Tuning a small helical binder against a bacterial hemagglutinin

The target was a protein annotated as a hemagglutinin from Enterobacteriaceae, possibly a single domain of it. The binding site lay across several beta strands, their neighboring loops and a short stretch of helix, with exposed valines among serines and charged side chains.

Target sequence: MDKQLQRVKELHSLFDKSNKINHLTIDGRRIEPGSESNRYGTAKVFNSQKLTDKQIHNYAQELAGKNKLKQVSPGVFNAKLGDGSSITLRDVSSSKKVTGARWTVDVRGNPDLKNMAMKYSSVEIKFK

Starting binder sequence: EEEQLRLLQEILQDMNRRFRRDQAQNQQQGQQQGQQDQLRDRARDIALLRQRLLAWARKRRQQ

Structure prediction before any mutation:
Amino acid sequence: MDKQLQRVKELHSLFDKSNKINHLTIDGRRIEPGSESNRYGTAKVFNSQKLTDKQIHNYAQELAGKNKLKQVSPGVFNAKLGDGSSITLRDVSSSKKVTGARWTVDVRGNPDLKNMAMKYSSVEIKFK
Amino acid sequence: EEEQLRLLQEILQDMNRRFRRDQAQNQQQGQQQGQQDQLRDRARDIALLRQRLLAWARKRRQQ
Repeated sequence: MDKQLQRVKELHSLFDKSNKINHLTIDGRRIEPGSESNRYGTAKVFNSQKLTDKQIHNYAQELAGKNKLKQVSPGVFNAKLGDGSSITLRDVSSSKKVTGARWTVDVRGNPDLKNMAMKYSSVEIKFK
Repeated sequence: EEEQLRLLQEILQDMNRRFRRDQAQNQQQGQQQGQQDQLRDRARDIALLRQRLLAWARKRRQQ
């Protein structure tokens, strides 16, 4: 199975307001959302303290598929996909004090996600 | 290094464009409290990334 497709379908389920499944599975480990994830439909925060930075980077790379995440500055990585969408992995976040997130993954312009219950063109996945 | 700075600028431009689109759509279709908090956080994130770009530009001028 294509891992990129699996990750996009997983995100689709996370941001679908009718879907009660609300976790990630990374390397066989179930990663539960934090309470911050339920405020609105454009960002999810995960209790991922047991994950290494390498595992989180790999998660973002799986979303990017064959398009390698390139470091654009210390702590900021980006991949532009063939459909015009982008994946950004960053350690820069204004919500870091509140969420404790080590990394934020921006998924921008994914056509499968913008037609969901969310009306925004981008979503964020935050890893504690 | 110059390519990295250009790419970061492109990321900032894309984030700002999408922020403006989402902000306008949120005002047109009615606002929910949580959506305003997310938009505010995104604006702050754009500002933080811009500061990182400016720091890189200053470092390059010292060379």

The binder was a 63-residue miniprotein with two helices joined by a loop, and each candidate was made by mutating the best design so far. All structures and binding outcomes here were computed, with nothing measured in a lab.

The first candidate was G34D, at a loop glycine that only grazed the target's R39 and Y40. The prediction put it about level with the starting design, which was retained. The aspartate found no stable partner despite the nearby arginine, and the binder's R52 stopped resting against target S73. An opposite charge in the neighborhood was apparently not enough to make a salt bridge.

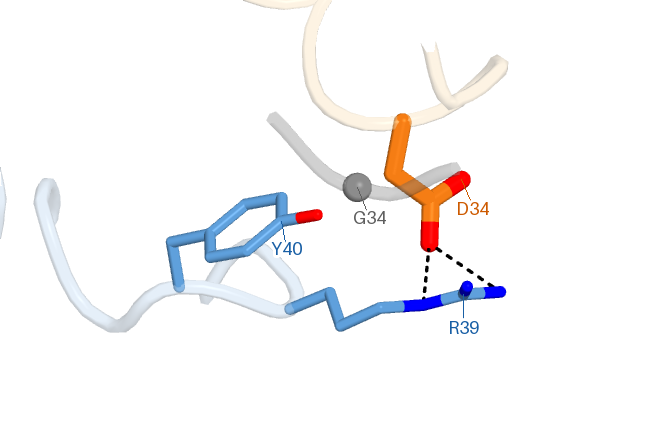
G34D beside target R39 and Y40, with the old side chain in gray, the new one in orange and target residues in blue. In every panel, a dashed line is a polar contact in that particular model; the text follows the consensus of the predictions, so the two can differ.

N26Y replaced a first-helix asparagine that hydrogen-bonded to the target's Y120. This binder was predicted to hold the target more loosely and was dropped. It could not be placed reliably, so the idea that the ring was too bulky remains a guess.

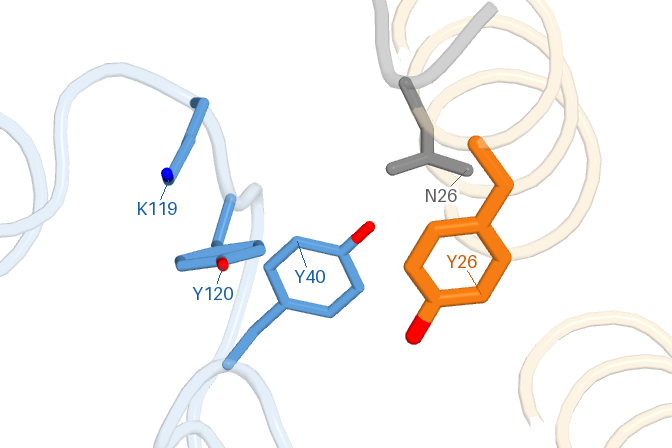
N26Y with target Y40, K119 and Y120.

G30E changed a loop glycine that brushed the target's K119. The computed consequence for complex formation was a large loss, and glycine stayed. No dependable binding arrangement emerged. So faint a contact hardly explains the result, but glycine permits unusual backbone angles that the turn may have needed.

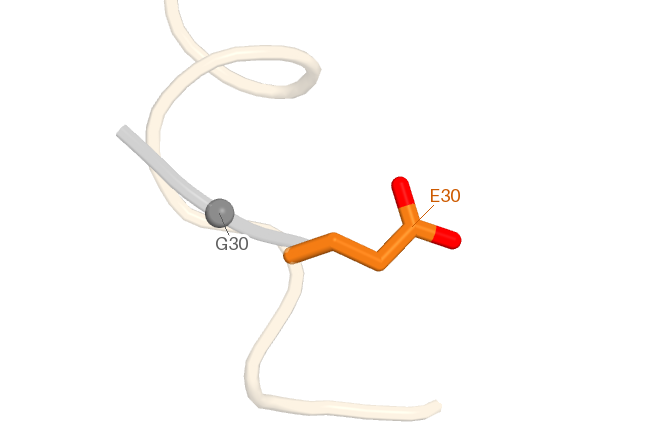
G30E, with no target residue near enough to draw.

D45Y+W56Y altered two second-helix positions. D45 had formed a salt bridge with target R90 and hydrogen bonds with target S94, while W56 lay against the target's S73 and P74. Modelling suggested much poorer binding, and the pair was rejected. The pose became uncertain. Losing the aspartate's polar network is a plausible cause, though the two mutations were not separated.

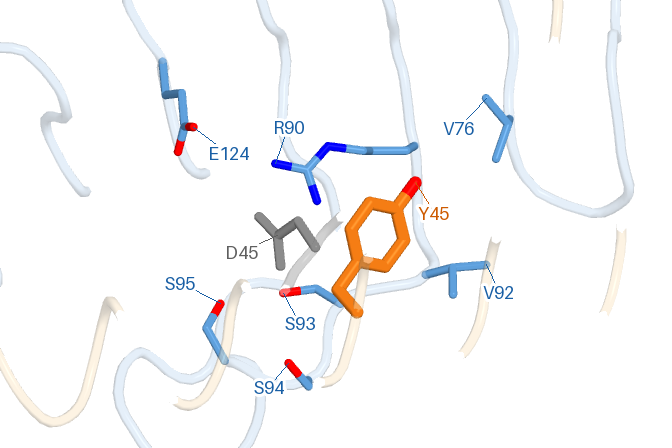
D45Y among target residues including R90, S94 and E124.

R18M+R44K changed one arginine that leaned on the like-charged target R108 and another that touched target S94. Predicted affinity stayed about the same, so neither mutation was kept. Both replacements held the same partners, and the binder's Q35 picked up target M118. Removing the apparent charge repulsion brought no evident benefit in this pairing.

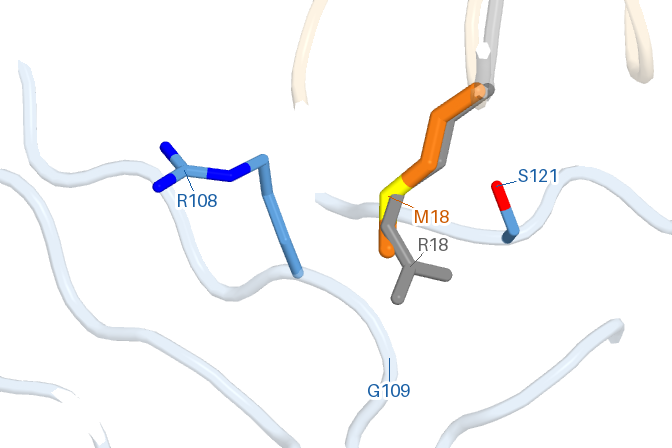
R18M near target R108, G109 and S121.

I11Q swapped out a first-helix isoleucine nestled against the target's V72 and N78. The candidate was expected to finish far behind the best design so far and was discarded. It had no trustworthy pose, probably because a polar amide is a poor substitute for branched hydrocarbon against a valine.

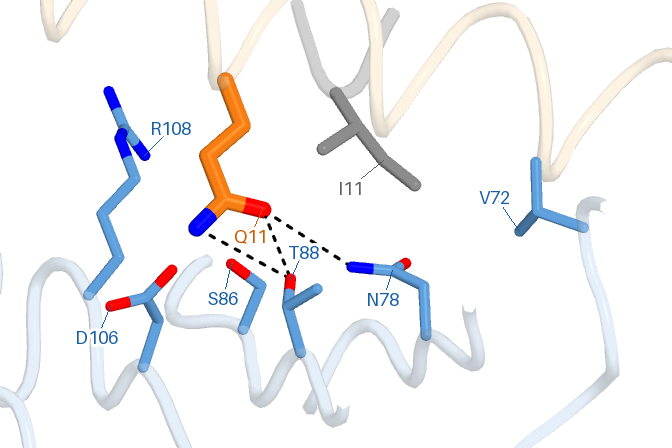
I11Q with nearby target residues including V72, N78 and T88.

Q4R+D45K introduced two positive side chains. Q4 had touched target V72 and hydrogen-bonded to the backbone of target Q71, while D45 engaged the target's R90 and S94. Modelled binding was far looser, and both original residues stayed. The new contacts were unclear. Lysine would plausibly repel the arginine that aspartate had attracted, although Q4R may have contributed.

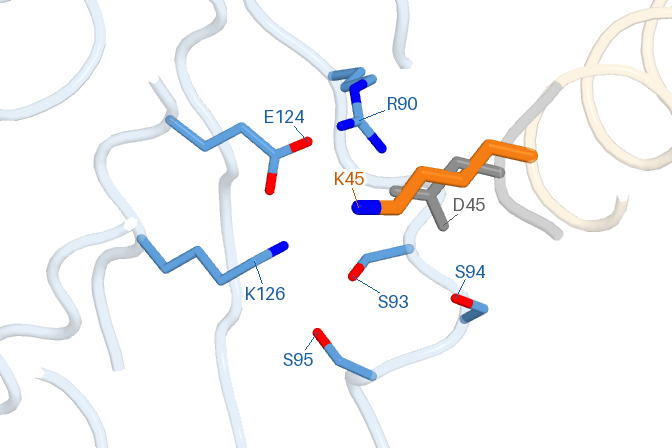
D45K laid onto the earlier design's pose, near target R90, S94, E124 and K126.

L49M changed a second-helix leucine in contact with the target's V92. It made no appreciable difference to predicted complex formation, so leucine remained. Methionine met the same valine, suggesting that either greasy side chain could do this job.

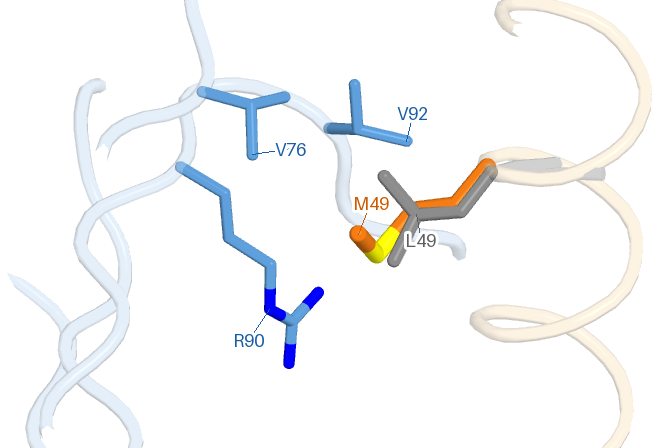
L49M beside target V76, R90 and V92.

D14N neutralized a first-helix aspartate that formed a salt bridge with the target's R108. The calculations pointed to much poorer binding, and it was set aside. No convincing complex was found. Because asparagine is so close to aspartate in size and shape, the negative charge was probably what mattered.

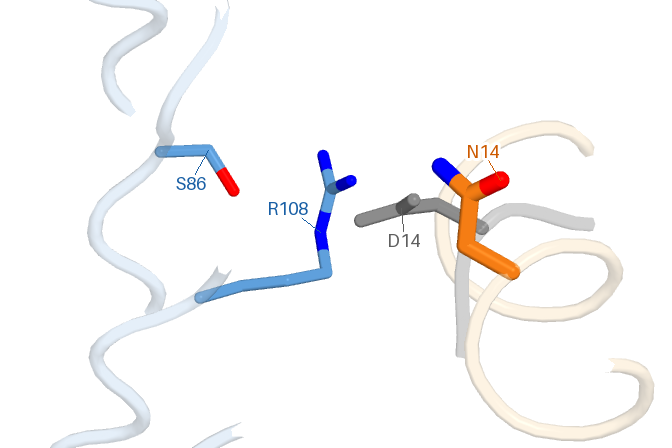
D14N with target S86 and R108.

I11R+R52Y changed both helices. I11 sat against target V72 and N78. R52 lay along target S73, V76 and V92, hydrogen-bonded to the backbone of target P74 and formed a salt bridge with target D91. Predicted affinity fell sharply, and the pair was dropped. With no reliable pose, blame is hard to divide, but the result echoed the earlier polar replacement of I11, and tyrosine could not have supplied the salt bridge.

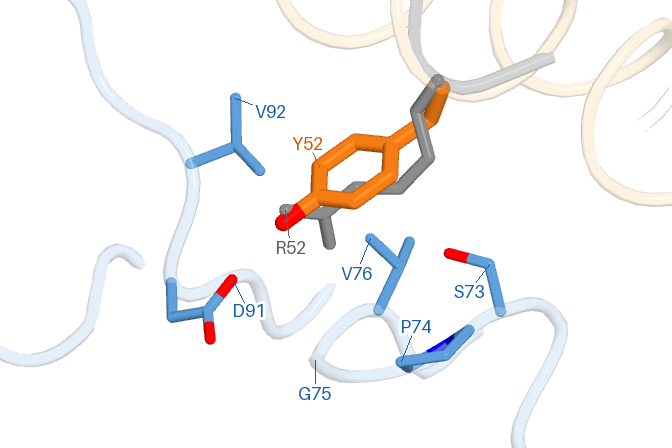
R52Y laid onto the earlier design's pose, near target residues including P74, D91 and V92.

L39P+L48V replaced two second-helix leucines, the former skimming target Y120 and the latter resting on target V92 and S94. The prediction placed it behind the best design so far, and it went no further. Its placement was uncertain. Proline may have disrupted the helix, the shorter valine may have packed less well, or both.

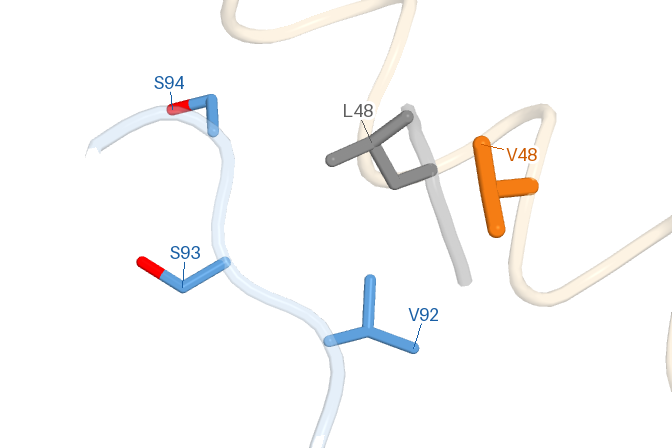
L48V beside target V92, S93 and S94.

N26A+W56N shrank the asparagine bonded to target Y120 and the tryptophan covering target S73 and P74. This binder was predicted to hold about as tightly as before and was not adopted. A26 had no lasting contact, while N56 hydrogen-bonded to target S73. The binder's D22 also lost its bond to target S121, and its Q35 left target Y120. Neither original side chain seemed essential, though a gain could have masked a loss.

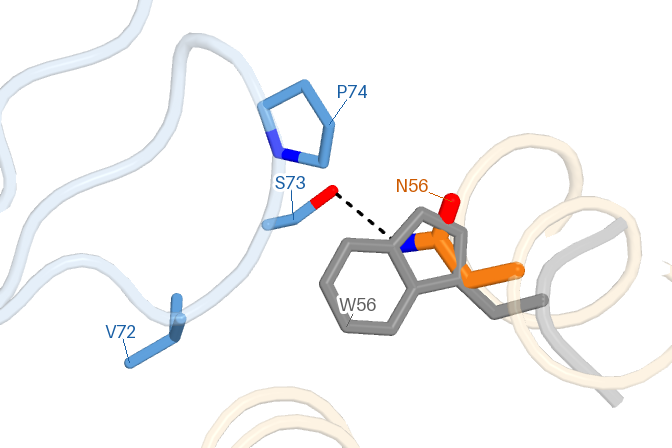
W56N with target V72, S73 and P74.

D37G+L48F removed an aspartate paired with target R39 and enlarged the leucine on target V92 and S94. The modelled effect on complex formation was a loss, so neither was kept. The structure was too uncertain to show why. A missing salt bridge, a floppier helix and an oversized ring are all possibilities.

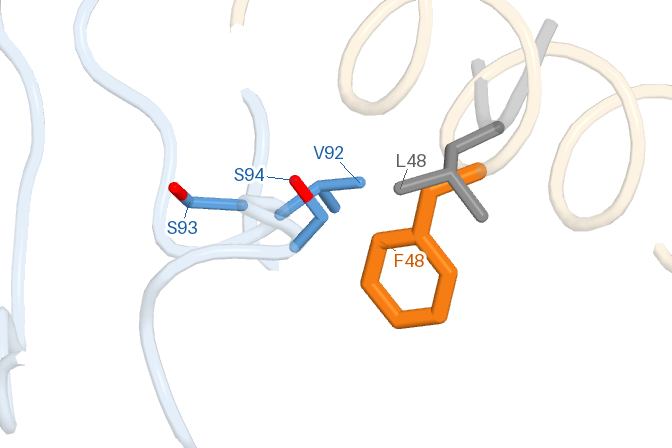
L48F beside target V92, S93 and S94.

D22G removed a first-helix side chain that touched target Y120 and hydrogen-bonded to the backbone of target S121. Modelling suggested poorer binding, and aspartate stayed. The binder had no well-defined position. Besides deleting those contacts, glycine may have weakened the helix itself.

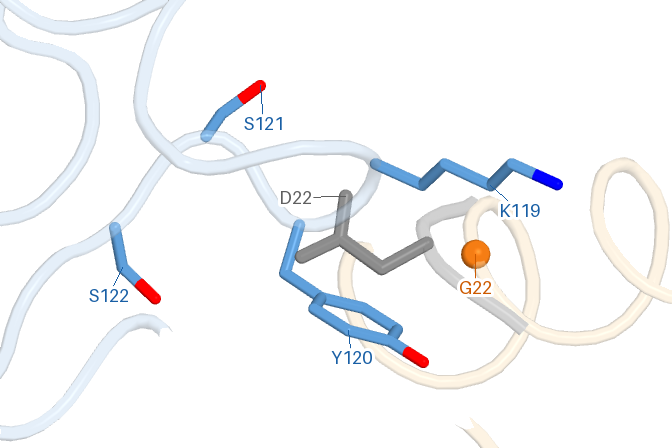
D22G near target K119, Y120, S121 and S122.

D22N+R42E neutralized that same aspartate beside target Y120 and S121, and reversed the charge of an arginine hydrogen-bonded to target S122. Predicted affinity went down, and the pair was rejected. No new contacts could be trusted. A glutamate may have been unwelcome near the target's E124, but its effect cannot be separated from that of D22N.

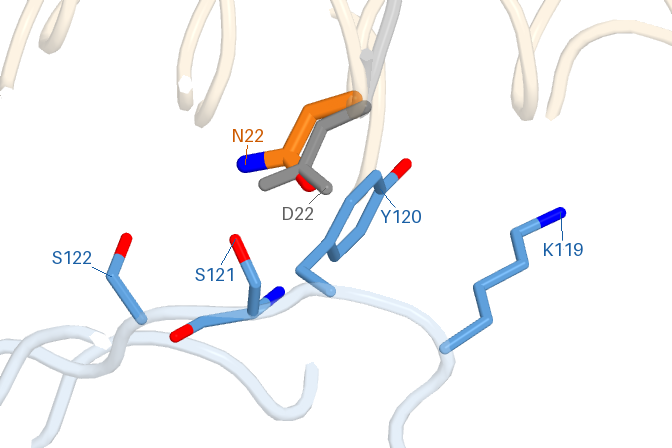
D22N laid onto the earlier design's pose, with target K119, Y120, S121 and S122.

R44G+K59R changed a second-helix arginine lying against target S94 and a lysine with no regular target contact. This candidate was predicted to come out far ahead, and it became the best design so far, with both mutations carried forward. G44 only brushed target S94, and R59 still had no steady partner. Elsewhere, the binder's Q32 and Q35 settled against target Y40, with Q35 adding a hydrogen bond, while its D22 and N26 let go of the target's Y120 and S121 region. Removing the long arginine may have allowed the binder to reseat, but neither mutation was tried alone.

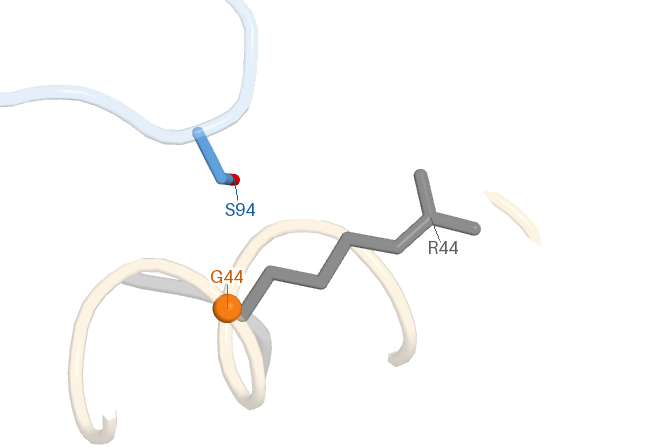
R44G next to target S94.

M15F, built on this new background, replaced a first-helix methionine that rested against the target's R108. The binder was predicted to grip far more loosely, so methionine stayed. Phenylalanine kept that contact and reached target D106, and the binder's R52 regained target S73. These added contacts do not explain the loss, although a rigid ring may have suited the charged patch less well than a flexible chain.

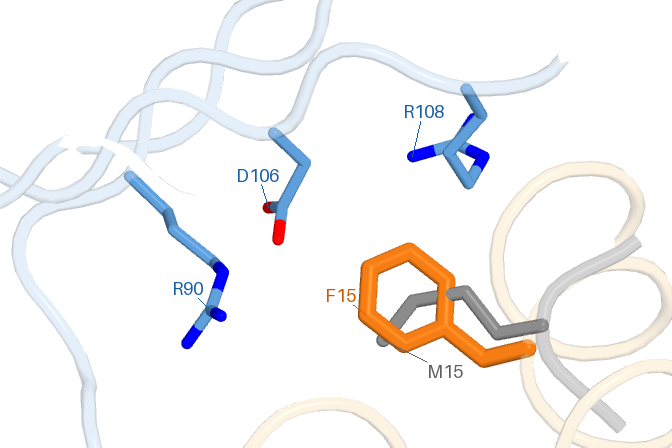
M15F with target R90, D106 and R108.

W56Q replaced a tryptophan that, in the best design so far, no longer had a steady hold on the target. The computed result for complex formation was a gain, and the mutation was kept. Glutamine fitted against target S73 and hydrogen-bonded both to it and to the backbone of target V72. The binder's R21 also bonded to target S121, and its R52 settled on target V92. An amide seemed to suit this strand, and glutamine's extra length may have let it reach the backbone that asparagine had missed.

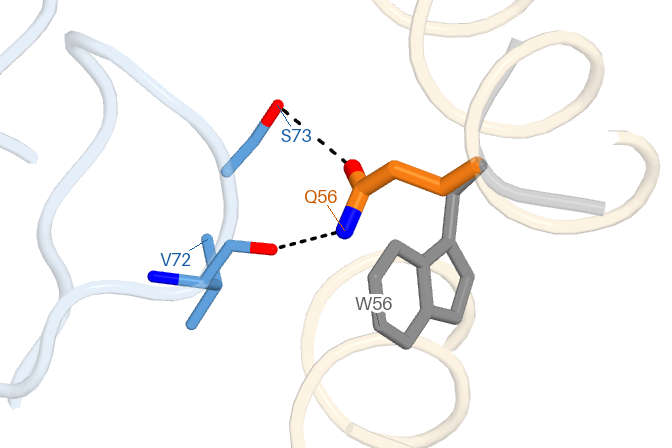
W56Q beside target V72 and S73.

The best design overall was R44G+K59R+W56Q. It was predicted to bind far better than the starting design, and its interface was modelled with confidence.

Final binder sequence: EEEQLRLLQEILQDMNRRFRRDQAQNQQQGQQQGQQDQLRDRAGDIALLRQRLLAQARRRRQQ

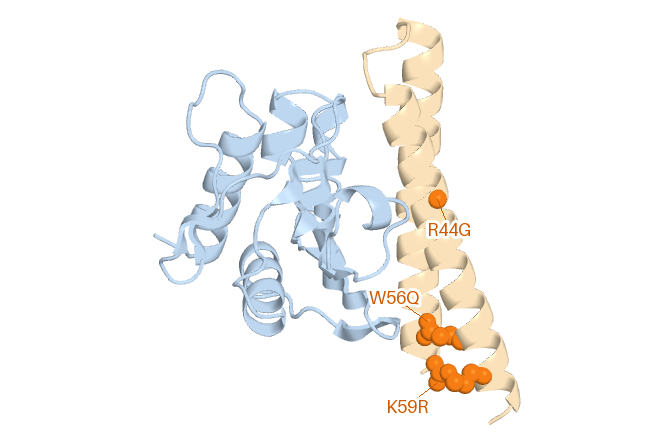
The whole final complex, with the target in pale blue, the binder in pale orange and the positions changed by R44G+K59R+W56Q as orange spheres.

For this target, the predictions favor nonpolar contact with the exposed valines, flanked by well-placed charges. The binder's L7, L8 and I11 covered target V72, and position 11 appears to need a hydrophobic side chain. Binder L49 ended up on target V76, at a position that had earlier tolerated methionine. Leucine remains the safest choice at binder position 48, against target S93 and S94, although its alternatives were tried only in pairs.

Around that core, the predictions favor aspartate at binder position 14, facing target R108, with a flexible methionine beside it at 15. They also support keeping the binder's D45, R42 and R52 opposite the target's R90, E124 and D91 respectively, on the weaker evidence of double mutations. Glutamines suit the edges, with binder Q4 and Q56 bonding to the target backbone at Q71 and V72, and binder Q32, Q35 and Q38 gathered around target Y40. The binder's G44 and R59 are favored as a pair.

The predictions argue against a polar residue at binder position 11, neutralizing D14, aromatic rings at 15 or 26, glutamate in place of the loop's G30, and glycine at 22. They also caution against simply adding contacts, since a larger side chain touched more of this target while the predicted binding became much weaker.